The target was apolipoprotein B mRNA editing enzyme catalytic subunit 3C from Phyllostomidae.

Target sequence: MEPWPSLHPKTYTTNFHNRLFAHGLNNTYLCFQVEKKKYNFPNPCYQGIFRNQPSYLQYIYRVEPLHAEQCFLSWFNDKYPSPHADYHVTWYMSWSPCSECAEEVVSFLGERENVSLSISASRLYKCDDQNQQEGLRLLEQAGAEVAMMSPEDFEYCWDNFVDNSGRSFTYWKGIRRNYYALVDKLKEILWG

Starting minibinder sequence: SLEEKRKQVHKMDEELEQSGIIFDPDGSEKLEKKFISILKRYPEDKDLSKAVEELIEVFEEYKN

The predicted pose of the binder on its target:
Amino acid sequence: MEPWPSLHPKTYTTNFHNRLFAHGLNNTYLCFQVEKKKYNFPNPCYQGIFRNQPSYLQYIYRVEPLHAEQCFLSWFNDKYPSPHADYHVTWYMSWSPCSECAEEVVSFLGERENVSLSISASRLYKCDDQNQQEGLRLLEQAGAEVAMMSPEDFEYCWDNFVDNSGRSFTYWKGIRRNYYALVDKLKEILWG
Amino acid sequence: SLEEKRKQVHKMDEELEQSGIIFDPDGSEKLEKKFISILKRYPEDKDLSKAVEELIEVFEEYKN
Repeated sequence: MEPWPSLHPKTYTTNFHNRLFAHGLNNTYLCFQVEKKKYNFPNPCYQGIFRNQPSYLQYIYRVEPLHAEQCFLSWFNDKYPSPHADYHVTWYMSWSPCSECAEEVVSFLGERENVSLSISASRLYKCDDQNQQEGLRLLEQAGAEVAMMSPEDFEYCWDNFVDNSGRSFTYWKGIRRNYYALVDKLKEILWG
Repeated sequence: SLEEKRKQVHKMDEELEQSGIIFDPDGSEKLEKKFISILKRYPEDKDLSKAVEELIEVFEEYKN
């Protein structure tokens, strides 16, 4: 599956809003950048967007629909099969990884020692569920950075992943207050 | 062929997503339920081509 080059502005603002109770947002969007670490010049090698596959596709292709993380891992392994270079991968996600995807990412990082990963999430998926919390801890133990998207990260993604027609990002009400609340919750999960 | 129709549905799904016609969760859920309802009427492989043709018709309605 090929990544998309950009998101529609309404899709971005609806799905990346960091409100603390985001019922009904069932899709996960993953904006990624793959950068070579060589020569200490951070030139993006590639960027794009994955979304979870819709559930109706299983009836058409008779395979389980992939999560956004799984789409990335499959694509990355196909596109970058060689360990010749060291890569840094950045994920900006509308939901943090579920426990199953967290385990798959941990396995991936263990197999691909040439890859480092930073994950910045807009919201925490089922943040009170013990299995989901453990998934986030396993990601950090495997060497991935796990963080919440700051207001500056939301603006960065608007500028770099959204078909914005040259319009500047408009900070939504509560963006920074929600960020602080989510950071506190993530800190509790990872260290508390 | 069935493979060509599968590819057409995949392409139309991507076009609908990138157009922003359905950007909200209520619209997305409604479309998904409609597609699943269609697919459930064709549980056998021999009828899958008909099911995909109906999905294509639904996509065309949303594009207009």

Every structure and outcome described here was predicted by computation, and none has been tested in the laboratory.

The first variant changed binder proline 25 to serine. The proline, in helix 2, had rested against the target's loop residues Gly24 and Leu25. The predicted effect on binding was negative, so the starting sequence remained the working design. The variant could not be placed reliably on the target, leaving no new contacts to inspect. Proline restrains the backbone and offers a small nonpolar surface, and this design may have depended on either property.

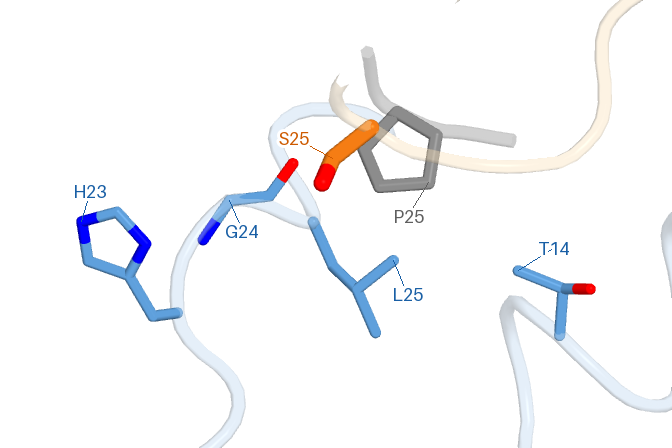
Proline 25 to serine near target Thr14, Gly24 and Leu25, with the old side chain in gray, the new one in orange and target residues in blue. Throughout, dashed lines are the polar contacts of just the one model drawn; the text follows the consensus of the predictions, so the two can differ.

The next variant combined leucine 39 to threonine with lysine 40 to leucine, both in binder helix 2. Leu39 had nestled among the target's Tyr56, Tyr59 and Ile60, while Lys40 only grazed Tyr59. Set against the working design, the variant was predicted to bind more weakly. No dependable complex emerged. Threonine is shorter and more polar than leucine and probably covered that hydrophobic patch less well, although either mutation could have been responsible.

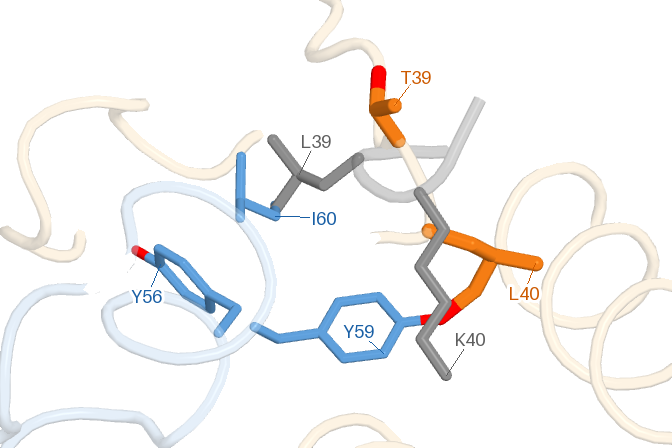
Leucine 39 to threonine and lysine 40 to leucine, beside target Tyr56, Tyr59 and Ile60.

In binder helix 1, a variant changed glutamate 17 to tryptophan. The glutamate had lain against the target's Trp4 and Tyr29, hydrogen bonding to that tyrosine and forming a salt bridge with target Arg51. Here the mutation lowered predicted binding. The binder's position became uncertain. Tryptophan offers a broad surface but no negative charge, so the likely cost was the loss of the carboxylate's polar partnerships, perhaps with some crowding.

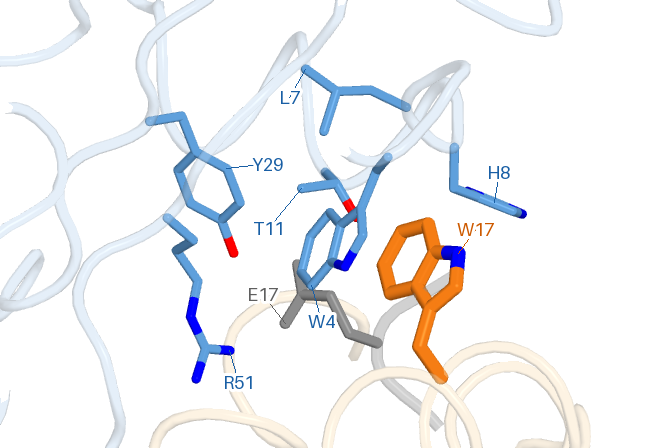
Glutamate 17 to tryptophan, with target residues including Trp4, Tyr29 and Arg51.

Another variant paired isoleucine 36 to glutamine with phenylalanine 59 to tyrosine. The binder's Ile36 had leaned on target Tyr56 and Tyr59, while its Phe59, in helix 3, scarcely reached target Tyr56. The pair was expected to weaken the complex. No trustworthy arrangement was found. A polar amide plausibly suited the two aromatic rings less well than isoleucine did, but this variant could not separate the two mutations.

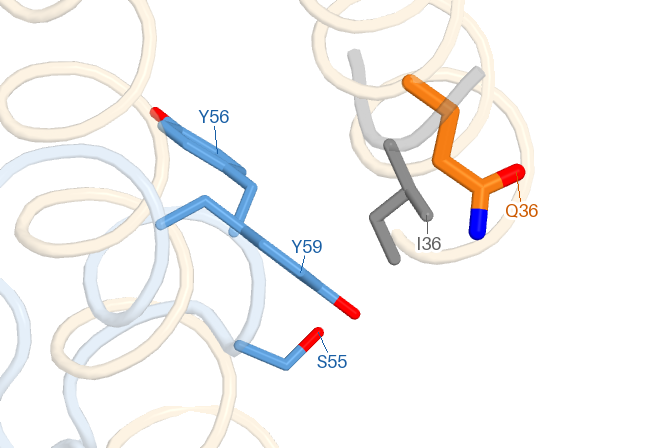
Isoleucine 36 to glutamine near target Ser55, Tyr56 and Tyr59, with the variant overlaid on the working design's pose.

Binder leucine 39 to lysine altered the side chain that met target Tyr56, Tyr59 and Ile60, this time alone. If this mutation were made, the prediction indicated, binding would probably be compromised. The variant had no clear placement. Lysine has a long hydrocarbon stem, but its charged tip is costly to remove from water. Together with the threonine variant, this suggested a preference for a nonpolar side chain here.

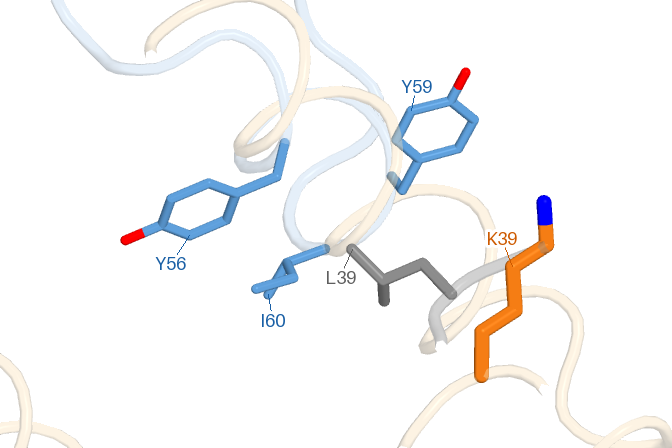
Leucine 39 to lysine, superimposed on the working design's pose beside target Tyr56, Tyr59 and Ile60.

In binder helix 3, leucine 48 to tyrosine replaced a residue that had sat against target Ile60. With this mutation, modelled binding weakened. The new contacts could not be established. Tyrosine is larger and stiffer than leucine, so it may have fitted poorly against the target or among the binder's own helices.

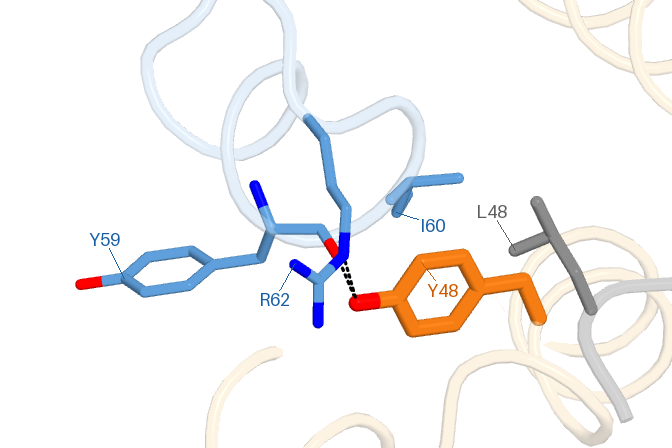
Leucine 48 to tyrosine near target Tyr59, Ile60 and Arg62.

Binder proline 25 to histidine returned to the contact with target Gly24 and Leu25. The computed effect on binding was negative. No reliable binding geometry was obtained. Both a small and a large polar replacement had now fared worse in the starting design, which hinted that losing proline mattered more than the replacement's size in that setting.

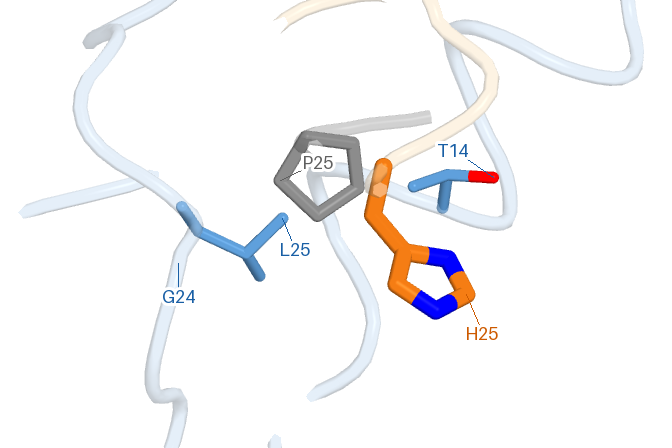
Proline 25 to histidine beside target Thr14, Gly24 and Leu25.

Phenylalanine 23 to tryptophan came together with glutamate 32 to aspartate. Phe23, in a binder loop, had touched target Lys10, and Glu32, in binder helix 2, had hydrogen bonded to both the backbone and side chain of target Ser55. Compared with the working design, this variant was the weaker binder in the prediction. Its location on the target was unresolved. Aspartate keeps the charge but shortens the reach, and tryptophan needs more room, so either could have disturbed the fit.

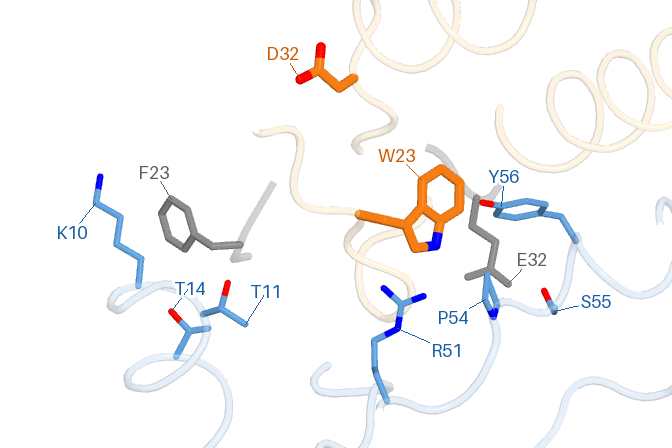
Phenylalanine 23 to tryptophan and glutamate 32 to aspartate, overlaid on the working design's pose near target Lys10, Thr11, Arg51 and Ser55.

Binder isoleucine 36 to asparagine changed only the residue lying against target Tyr56 and Tyr59. Here the mutation reduced computed binding, and the starting sequence was still the working design. The complex was too uncertain to interpret. As with glutamine, an amide had replaced a branched hydrocarbon, supporting the inference that these rings favored a nonpolar partner. Asparagine's poor fit in helices may have added to the cost.

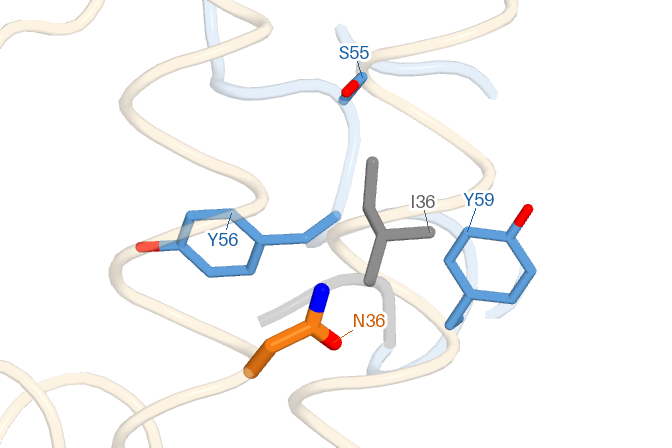
Isoleucine 36 to asparagine, placed in the working design's pose near target Ser55, Tyr56 and Tyr59.

Two mutations in binder helix 1 followed, histidine 10 to leucine and aspartate 13 to histidine. His10 had only brushed target Met1 and Tyr61, whereas Asp13 had made a salt bridge with target Arg51 and a hydrogen bond to target Tyr56. The pair was expected to strengthen the complex greatly, and this variant became the working design.

The new Leu10 settled against target Tyr56 and Leu57. His13 kept a hydrogen bond to target Tyr56 and also pressed against that residue and target Pro54. Elsewhere, binder Glu3 gained packing and a hydrogen bond with target Tyr61, and binder Pro25 reached target Thr14. Fuller coverage of the target's hydrophobic surface around Tyr56 apparently outweighed the lost salt bridge, though neither mutation could be credited alone.

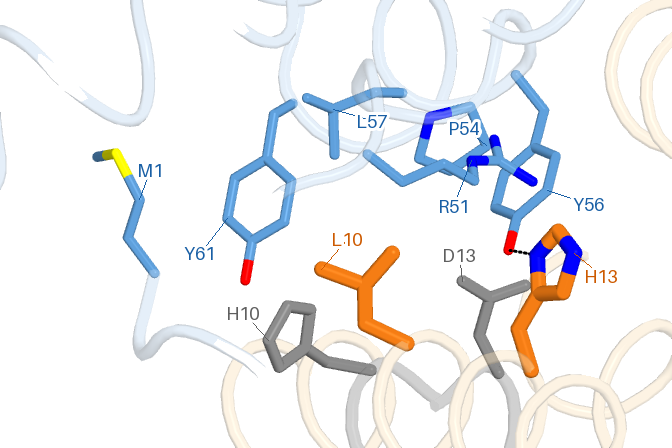
Histidine 10 to leucine and aspartate 13 to histidine, with target residues including Arg51, Pro54, Tyr56 and Leu57.

The next variant carried glycine 20 to asparagine and phenylalanine 35 to leucine. Gly20, in a binder loop, had made glancing contact with target His8, and Phe35, in binder helix 2, had rested on target Tyr56. If these mutations were made, binding was predicted to be severely compromised. No credible placement remained. Glycine permits turns that other residues find difficult, and leucine lacks phenylalanine's broad ring, so a strained loop and poorer packing were both possible causes.

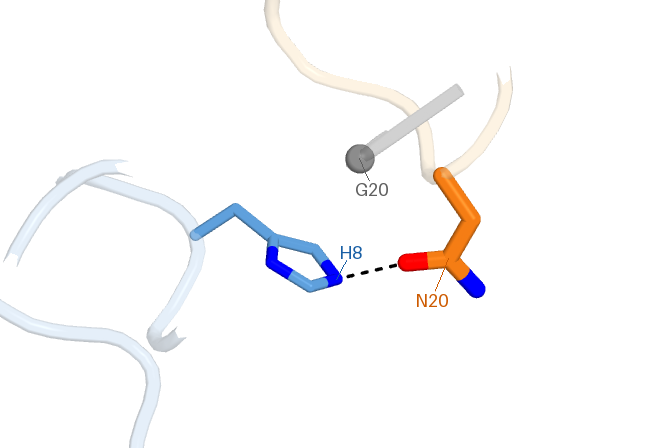
Glycine 20 to asparagine beside target His8.

Proline 25 to serine then reappeared alongside glutamate 29 to lysine, both in binder helix 2. The proline now lay against target Thr14 and Leu25, and the glutamate hardly met target Asn26. With these mutations, predicted binding improved, and both entered the working design.

Ser25 hydrogen bonded to the backbone of target Gly24 and Asn26, while Lys29 made only marginal contact with that asparagine. Binder Phe23 gained contact with target Thr11 and a backbone hydrogen bond to target Asn15. A small hydroxyl suits the exposed backbone of a loop, yet the same serine had fared worse in the starting design. The altered helix 1 may have held it in a useful position, or Lys29 may have contributed.

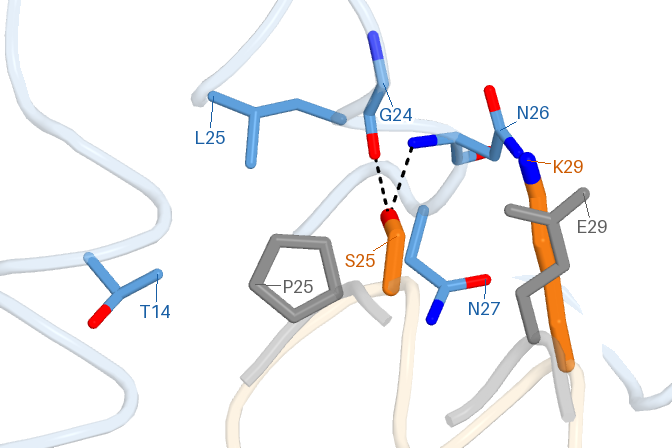
Proline 25 to serine and glutamate 29 to lysine near target Thr14, Gly24, Leu25, Asn26 and Asn27.

Glutamate 32 to arginine was combined with lysine 40 to arginine. By now binder Glu32 formed a salt bridge with target Arg51 and touched target Pro54 and Tyr56, besides hydrogen bonding to Ser55 between them. Binder Lys40 lay along target Tyr59. The predicted effect on binding was strongly negative. The variant found no convincing position. Placing a positive charge beside target Arg51 seemed the likelier cause, although the milder exchange at position 40 could not be excluded.

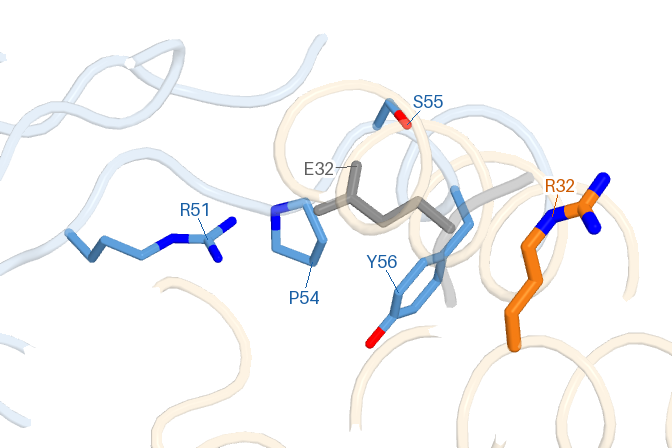
Glutamate 32 to arginine, overlaid on the working design's pose near target Arg51, Pro54, Ser55 and Tyr56.

Another variant joined glutamate 32 to glutamine with leucine 48 to alanine. Binder Glu32 had linked target Arg51 and Ser55, while binder Leu48 now only skimmed target Tyr59 and Ile60. Against the working design, the variant was predicted to bind far more weakly. Its contacts could not be read with confidence. Glutamine preserves glutamate's length without its charge, so the result fitted a need for the salt bridge, but alanine might also have loosened the binder's core.

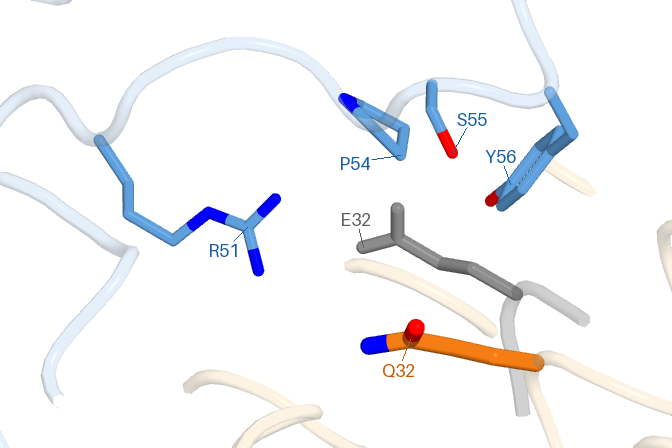
Glutamate 32 to glutamine, superimposed on the working design's pose beside target Arg51, Pro54, Ser55 and Tyr56.

Binder phenylalanine 59 to tyrosine was then made alone, at a helix 3 position that had no consistent contact with the target. Here the mutation raised predicted binding and was kept. The tyrosine made no lasting target contact either, although binder Leu10 gained contact with target Ile60. Direct contacts did not explain the gain, and a small shift among the helices was one possibility. The result also suggested that glutamine 36 had been the liability in the earlier pairing, though the surrounding sequence had since changed.

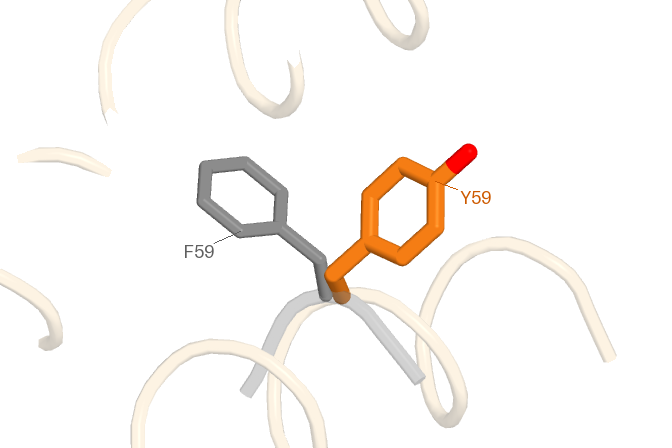
Binder phenylalanine 59 to tyrosine, with no target residue near enough to be drawn.

That variant was the best design overall, with a confidently modelled interface and far better predicted binding than the start. It carried histidine 10 to leucine, aspartate 13 to histidine, proline 25 to serine, glutamate 29 to lysine and phenylalanine 59 to tyrosine.

Final sequence: SLEEKRKQVLKMHEELEQSGIIFDSDGSKKLEKKFISILKRYPEDKDLSKAVEELIEVYEEYKN

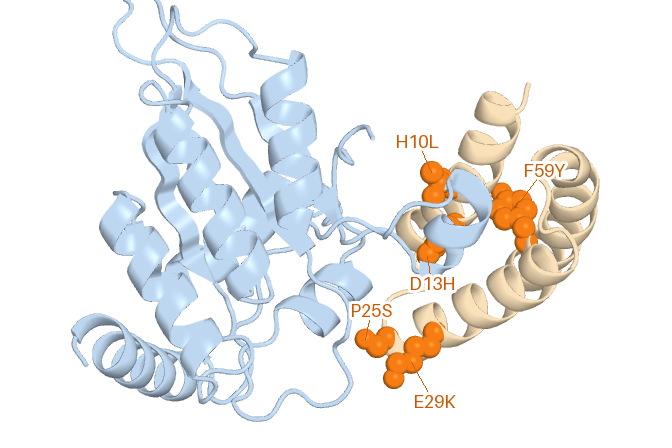
The whole final complex, with the target in pale blue, the binder in pale orange and side chains that differ from the start as orange spheres.

The predictions favored a binder that covered the target's helical patch of Tyr56, Leu57, Tyr59 and Ile60 with nonpolar side chains. Binder Val9, Leu10, Phe35, Ile36 and Leu39 supplied that surface, and His13 added a ring that could both pack and hydrogen bond. Nearby, the favored design kept glutamates at positions 17 and 32, both paired with target Arg51 and hydrogen bonded to target Tyr29 and Ser55 respectively. Around the edges, binder Glu3 and Arg6 met target Tyr61, binder Asp45 paired with target Arg62, and binder Phe23 lay on the target helix bearing Lys10. Serine at binder position 25 was favored only in the company of Lys29 and the revised helix 1, and tyrosine at position 59 seemed to help indirectly.

The predictions disfavored polar replacements at binder positions 36 and 39 and bulky aromatic ones at 17 and 48. They also went against every variant that shortened, neutralized or reversed the charge of binder Glu32, although each of those carried a second mutation.